# Fitting a nanobody to the strands and loops of a bacterial lectin

How can a binder grip a surface where acidic side chains, nonpolar patches and exposed backbone lie side by side? This site on a lectin from Pseudomonadota posed that problem, since charges need suitable neighbours and polar groups that give up water need new partners.

The target sequence: MTNTLTPGQSLSKTQSIRSNNNGYELVLQEDGNLVLYRTIDMKALWASGTNGKAASRVIMQGDGNLVLYGYENHCSNPLWSSNTADHPSSYLILQDDGNLVIYYPKDPTWSSNTAS

The starting nanobody (VHH): QVQLQESGGGLVQAGGSLRLSCAASERISSDYVIGWFRQGPGKEREFAAAIRWGGYRAYYADSVKGRFTISRDNDKNTVYLQMNSLKPDDTAVYYCAAMRLEVGYSATDENDYDYWGQGTQVTVSS

Computed backbone of the complex, before any changes:
């Protein structure tokens, strides 16, 4: 069980990621809702609110947007997103403190200064 | 509206086993949790076990962990509680309950459950 979604990775219905300490789980449910659970008592901590929608998958996109897509009438359509586009190579992590976070890679720490 | 019916209770000697059933009147949606609660003589009702319908996750109270196993049969709309290594302290009326899992709700909090069965008596003799 992994605790991240890196660029291009996705969850289909019934799939999940867990924190490394197994204390938290993010699951895309059969009902189309994306839900963060605390596992000790199964308390729902956060949800996308997309229950009852025709969800297909949630994907950590290369542009930094985490998007829950539906599929109807041969068309893929967004149902929910983190609204974090324009942050290339961001990744999603479910932390051991129960926080669900998208991190944008840090600013450069060194450069050859060779851009023209 | 979900209606729940427990069965399988009875008298058993300590160390024995029983299997309880909880049949739902209609198909249970994936956002439901089915739980078992129990109330011993002169005691408050307490959580025993729960299973998430969508995803098959199970959770147990510490007092029954390792001895009780909750499971589901999707085709029969039924949840089972297999109770092994029973002790006199397990004597109680066992209730099946269902809740729609929402943000802020917990499977161990009886007040978050909307639908309840009538209960089935389990008596464990020493």
């Amino acid at each position: 069980m992994t605790n991240t979604l890196t660029p291009g990775q996705s969850l289909s219905k019934t799939q999940s990621i867990r924190s490394n300490n197994n204390g938290y789980e993010l699951v895309l449910q059969e009902d189309g809702n994306l839900v963060l659970y605390r596992t000790i008592d199964m308390k729902a901590l956060w949800a996308s609110g997309t229950n009852g929608k025709a969800a297909s998958r949630v994907i950590m996109q290369g542009d930094g947007n985490l998007v829950l897509y539906g599929y109807e009438n041969h068309c893929s359509n967004p149902l929910w997103s983190s609204n974090t586009a324009d942050h290339p190579s961001s990744y999603l992590i479910l932390q051991d403190d129960g926080n669900l976070v998208i991190y944008y890679p840090k600013d450069p720490t060194w450069s050859s200064n060779t851009a023209s | 509206q979900v209606q729940l019916q427990e069965s399988g209770g009875g008298l058993v000697q300590a160390g024995g086993s029983l299997r309880l059933s909880c049949a739902a009147s209609e198909r249970i949606s994936s956002d439901y949790v089915i739980g078992w609660f129990r109330q011993g003589p002169g005691k408050e009702r307490e959580f025993a076990a729960a299973i998430r319908w969508g995803g098959y996750r199970a959770y147990y109270a510490d007092s029954v962990k390792g001895r009780f196993t909750i499971s589901r049969d999707n085709d029969k709309n039924t949840v089972y509680l297999q109770m092994n290594s029973l002790k006199p302290d397990d004597t109680a009326v066992y209730y099946c309950a269902a809740m729609r899992l929402e943000v802020g709700y917990s499977a161990t909090d009886e007040n978050d459950y909307d639908y309840w069965g009538q209960g089935t008596q389990v008596t464990v003799s020493s």

Residues were numbered sequentially along each chain, without an antibody numbering scheme. All structures and outcomes were model predictions, untested by experiment. Each design was compared with the template, meaning the best nanobody up to that point.

## p.Glu102Asp and p.Gly104Lys

In the binder's CDR3 loop, Glu102 grazed target Ala44, and Gly104 formed a backbone hydrogen bond with it. Editing both was expected to hurt badly. No reliable binding pose emerged. Lysine may have crowded the backbone pairing, although the two effects could not be separated.

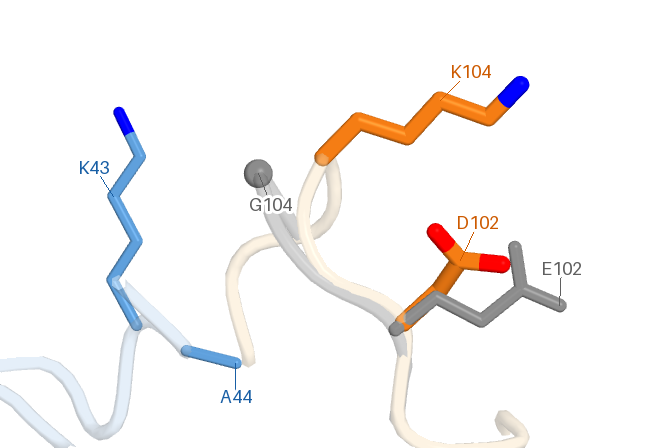
Edits p.Glu102Asp and p.Gly104Lys are overlaid on the earlier pose near target Lys43 and Ala44, with old side chains gray, new ones orange and target residues blue. The close-ups each come from a single predicted structure, whose polar contacts are dashed; only those that persist from model to model count as bonds in the text.

## p.Arg52Ile

Arg52, in CDR2, rested against target Tyr37. Isoleucine was expected to help, and this design became the template. It kept that contact, while binder Tyr59 gained a hydrogen bond to the backbone of target Thr39. A compact, uncharged side chain probably covered the ring at less cost in lost hydration.

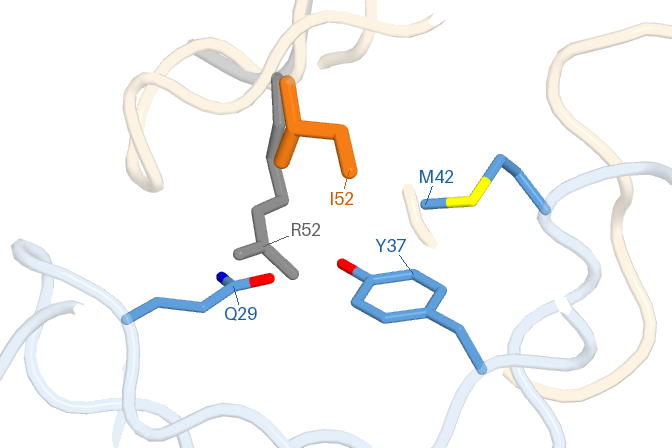
Edit p.Arg52Ile is shown near target Gln29, Tyr37 and Met42, with the old binder overlaid on the new pose.

## p.Ile52Asn

Asparagine replaced the isoleucine lying against target Tyr37. The expected effect was neutral, so Ile52 stayed. Asn52 hydrogen-bonded to target Gln29 and Tyr37, apparently an even trade for nonpolar packing.

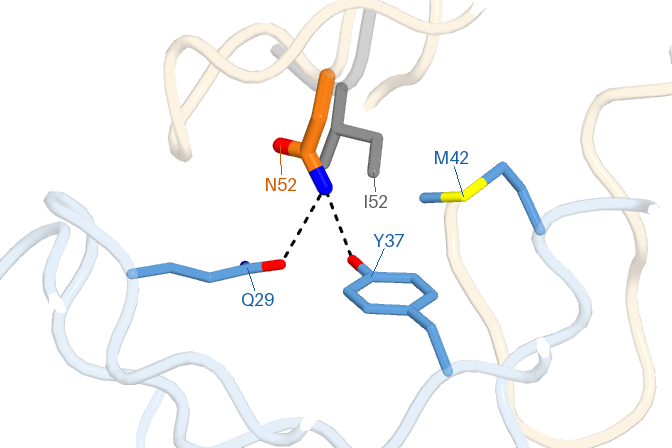
Edit p.Ile52Asn is shown with target Gln29, Tyr37 and Met42.

## p.Asp31Asn and p.Tyr56Pro

Binder Asp31, in CDR1, brushed target Asn51, and Tyr56, in CDR2, leaned on target Glu30. Together the edits were expected to help, and both entered the template. Those contacts persisted, and binder Gly55 gained a backbone hydrogen bond with Glu30, though Tyr59 lost its bond to target Thr39. Proline may have steadied the loop, or asparagine may have eased repulsion near an acidic patch; neither was tested alone.

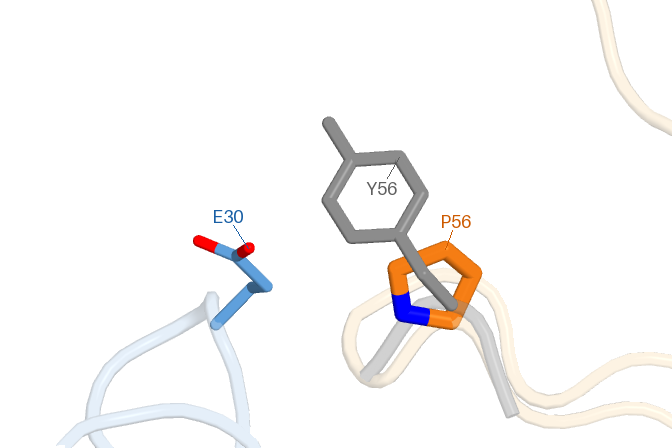
Edit p.Tyr56Pro is shown beside target Glu30.

## p.Glu102Thr

Glu102 had only marginal contact with target Ala44. Threonine here was expected to hurt. It was just as peripheral, but the bond between binder Gly55 and target Glu30 disappeared. The local contacts offered no explanation.

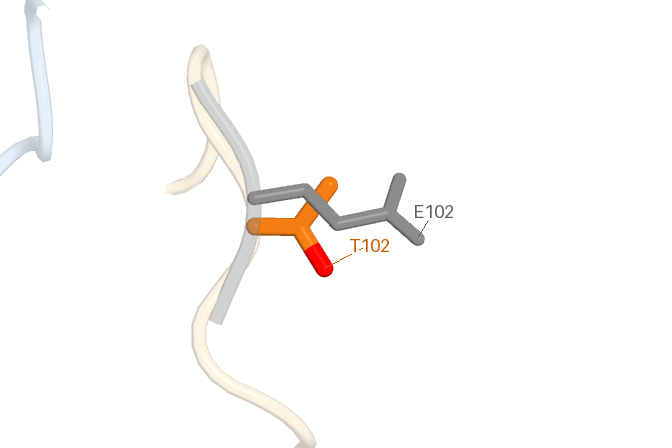
Edit p.Glu102Thr is shown with no target residue close enough to draw.

## p.Ile52Thr and p.Leu101Tyr

Ile52 and CDR3's Leu101 both pressed against target Tyr37. The pair of edits was expected to hurt. Tyr101 kept that packing and added a hydrogen bond to the backbone of target Met42, whereas Thr52 scarcely reached Tyr37. Weaker coverage of the ring may have outweighed the new bond.

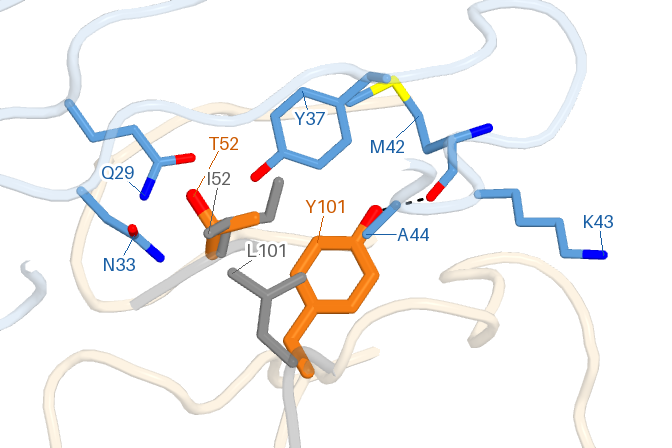
Edits p.Ile52Thr and p.Leu101Tyr are shown around target Tyr37, Met42 and Ala44.

## p.Pro56Asp

Pro56 sat against target Glu30. The switch to aspartate was expected to hurt. Asp56 held no stable contact, and binder Gly55 lost its backbone bond. Repulsion from Glu30 and a looser loop were both plausible causes.

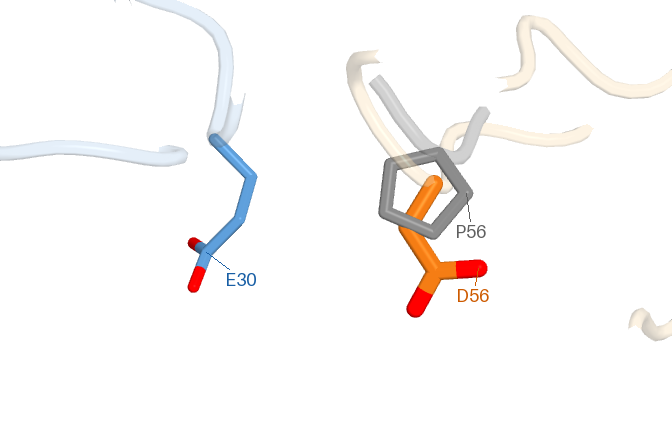
Edit p.Pro56Asp is shown beside target Glu30.

## p.Gly54Tyr and p.Arg57Pro

In CDR2, Gly54 paired backbones with target Asp31, while Arg57 formed a salt bridge with target Glu25 and lay against Val27. These edits were expected to hurt severely. The model could not place the binder with confidence. Proline removed the positive charge, and either edit could have distorted the loop.

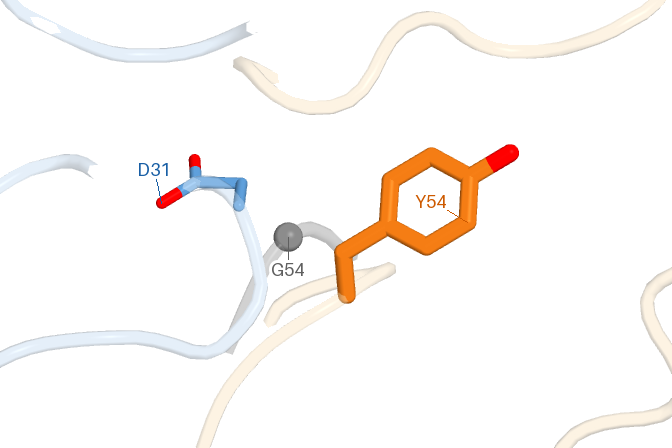
Edit p.Gly54Tyr is shown beside target Asp31.

## p.Gly104Tyr

Gly104, the backbone partner of target Ala44, was now changed alone. Tyrosine was expected to hurt greatly. As in the design containing Lys104, no dependable pose was found, suggesting that this close backbone approach left little room for a large side chain.

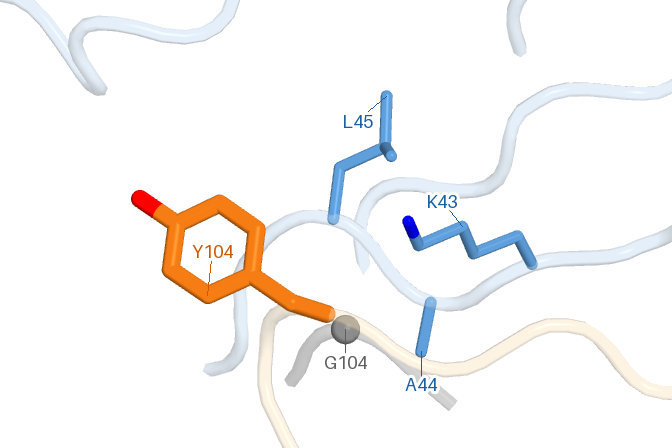
Edit p.Gly104Tyr is shown with target Lys43, Ala44 and Leu45.

## p.Ile52His and p.Tyr59Arg

Ile52 contacted target Tyr37, and Tyr59, also in CDR2, contacted target Met42. The combination was expected to hurt badly. Yet His52 hydrogen-bonded to Tyr37, and Arg59 bonded to the backbone of target Ile40 while touching Ile40 and Met42. CDR3 gained contacts too, although binder Gly55 lost its bond. Burying these polar groups may have been costly, but the contacts did not account for so large a setback.

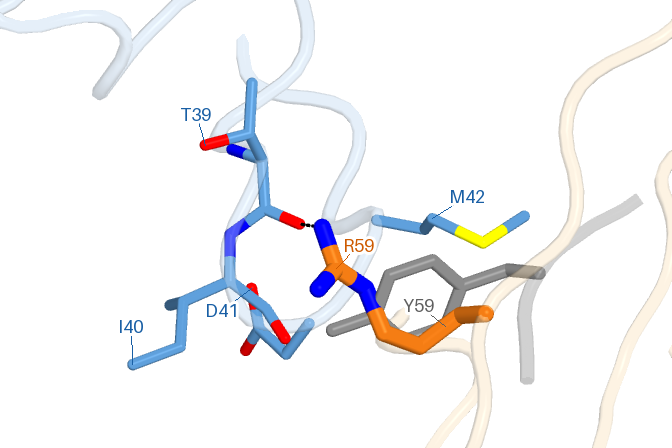
Edit p.Tyr59Arg is shown with target Thr39, Ile40, Asp41 and Met42.

## p.Glu102Arg

This edit reversed the charge of Glu102, which skimmed target Ala44. It was expected to hurt. Arg102 remained peripheral. In CDR2, Pro56 picked up target Thr14, but Gly55 lost its bond and Arg57 left target Val27. With threonine also unfavorable, glutamate may have mattered indirectly, through loop shape or overall charge.

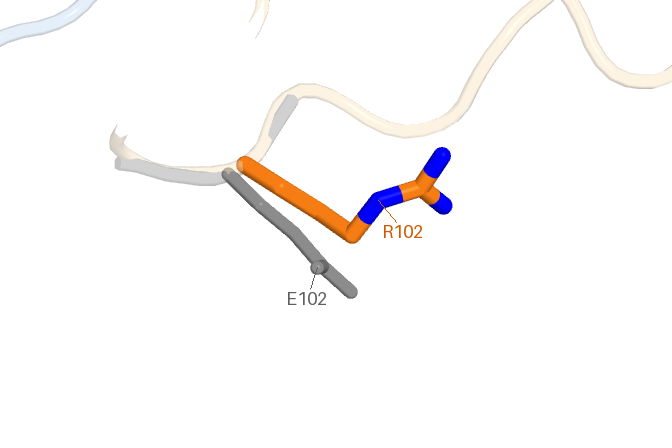
Edit p.Glu102Arg is shown without target residues, as none lay near enough.

## p.Gly55Gln and p.Arg57Tyr

Gly55 paired backbones with target Glu30, and Arg57 engaged target Glu25 and Val27. Replacing both was expected to hurt. Gln55 rested on target Gln29 instead, and Tyr57 only grazed Val27. Light packing was probably poor compensation for a backbone bond and a salt bridge.

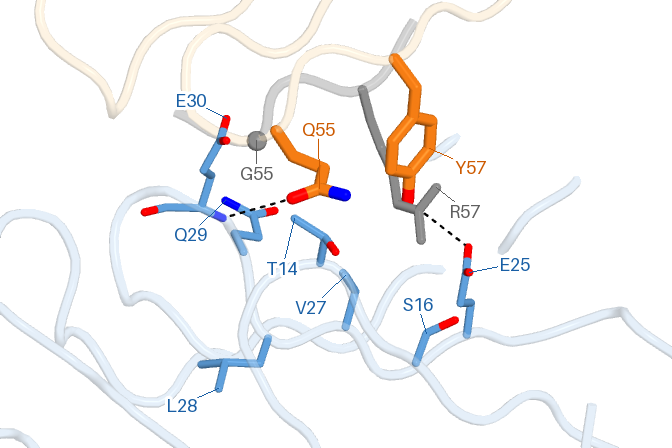
Edits p.Gly55Gln and p.Arg57Tyr are shown with target Glu25, Val27, Gln29 and Glu30.

## p.Ser30Lys and p.Thr108Lys

Ser30, in CDR1, hydrogen-bonded to target Asp31, and Thr108, in CDR3, nestled against target Asp41. Two lysines were expected to hurt considerably. Neither formed a salt bridge: Lys30 hardly reached Asp31, and Lys108 merely lay against Asp41. Binder Gly55 also lost its bond. Opposite charge, it seemed, was not enough without suitable geometry.

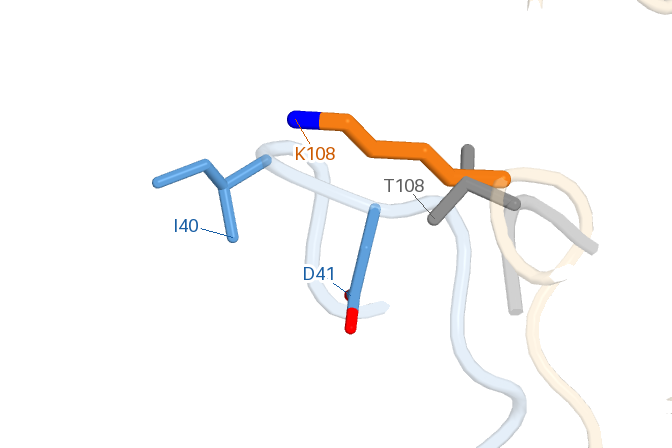
Edit p.Thr108Lys is shown with target Ile40 and Asp41.

## p.Val103Thr

Val103, in CDR3, fitted against target Leu45 and Trp46. Exchanging one methyl group for a hydroxyl was expected to hurt badly. Thr103 kept Leu45 but lost Trp46. Because the two side chains have nearly the same shape, the likely problem was polarity on a hydrophobic patch.

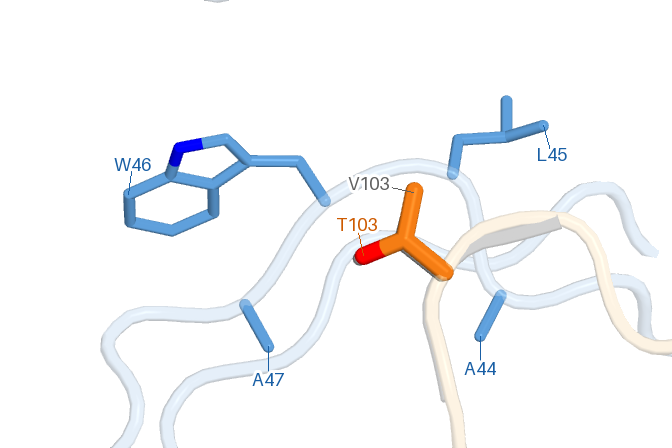
Edit p.Val103Thr is shown with target Ala44, Leu45, Trp46 and Ala47.

## p.Ser30Val and p.Pro56Leu

Ser30 donated a hydrogen bond to target Asp31, and Pro56 touched target Glu30. This pair was expected to hurt. Both new side chains still packed against those residues, but the bonds from binder positions 30 and 55 were gone. Losing the hydroxyl or proline's rigidity could have been responsible.

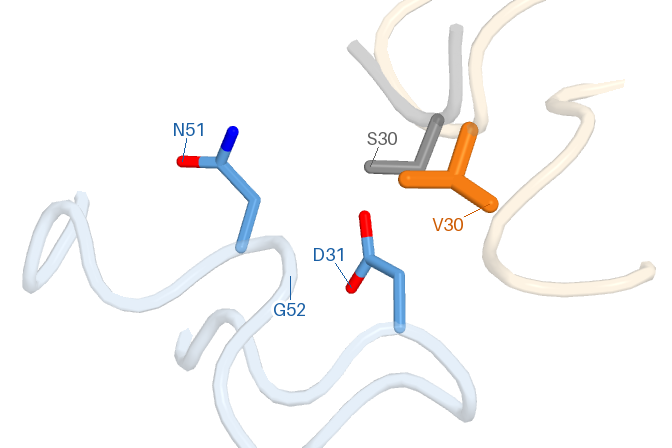
Edit p.Ser30Val is shown with target Asp31, Asn51 and Gly52.

## p.Arg57Thr

Arg57, the partner of target Glu25 and Val27, was edited by itself. Threonine was expected to hurt. It lost both contacts and only brushed target Met42, suggesting that arginine's reach and charge were useful here.

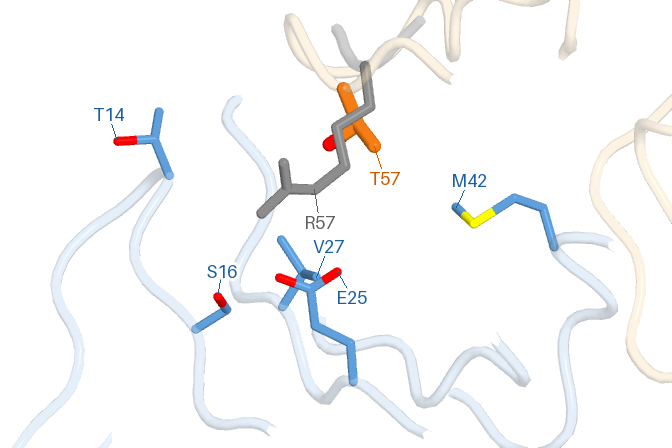
Edit p.Arg57Thr is shown with target Glu25, Val27 and Met42.

## p.Arg57Ser and p.Thr108Arg

Arg57 was salt-bridged to target Glu25, while Thr108 lay against target Asp41. Changing both was expected to hurt severely. No credible pose remained. Loss of the salt bridge probably contributed, and a long cation at 108 may have compounded it.

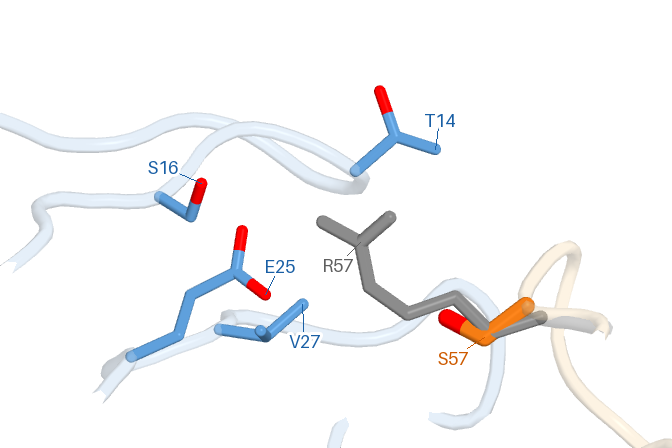
Edit p.Arg57Ser is overlaid on the earlier pose near target Glu25 and Val27.

## p.Tyr59His

Tyr59 rested on target Met42. Histidine was expected to help, and it joined the template. His59 retained Met42 and hydrogen-bonded to the backbone of target Ile40, while binder Ser106 shifted its bond from the backbone of target Asp41 to the side chain. The smaller ring probably placed a donor well while preserving packing.

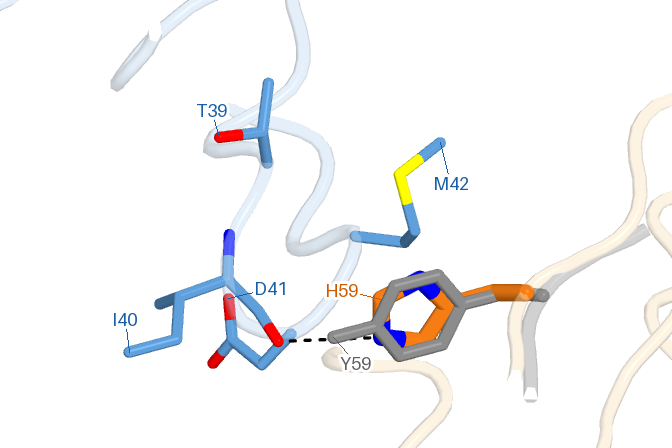
Edit p.Tyr59His is shown with target Thr39, Ile40, Asp41 and Met42.

## The resulting nanobody

The best design carried p.Asp31Asn, p.Arg52Ile, p.Tyr56Pro and p.Tyr59His. Together they were expected to help greatly relative to the start, and the interface was modelled with confidence.

Its sequence: QVQLQESGGGLVQAGGSLRLSCAASERISSNYVIGWFRQGPGKEREFAAAIIWGGPRAHYADSVKGRFTISRDNDKNTVYLQMNSLKPDDTAVYYCAAMRLEVGYSATDENDYDYWGQGTQVTVSS

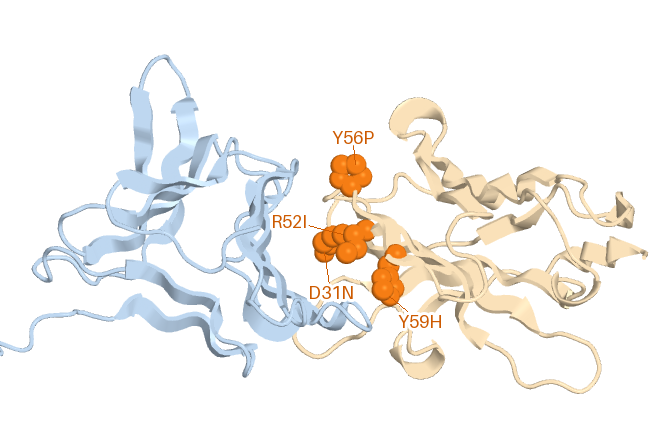
The whole complex is shown with the target pale blue, the binder pale orange and side chains differing from the start as orange spheres.

## What this target wants from a binder

The predictions favored backbone pairing in two places. Binder Gly104, Tyr105 and Ala107 met target Ala44 and Asp41, while binder Gly54 and Gly55 met target Asp31 and Glu30. Glycine was best kept at 104, and probably at 54 and 55, with proline alongside at 56.

Nonpolar packing came from binder Val103 against target Leu45 and Trp46, and from binder Leu101 and Ile52 against target Tyr37, although asparagine served equally at 52. The favored polar contacts joined binder Arg57 to target Glu25, binder His59 to the backbone of target Ile40, and binder Ser30 and Ser106 to target Asp31 and Asp41, respectively.

The predictions argued against bulk at binder position 104, a hydroxyl at 103, an acid at 56, and replacing Arg57 or Glu102. Long cations at 30, 59 and 108 also fared poorly, though they were tried only in paired edits.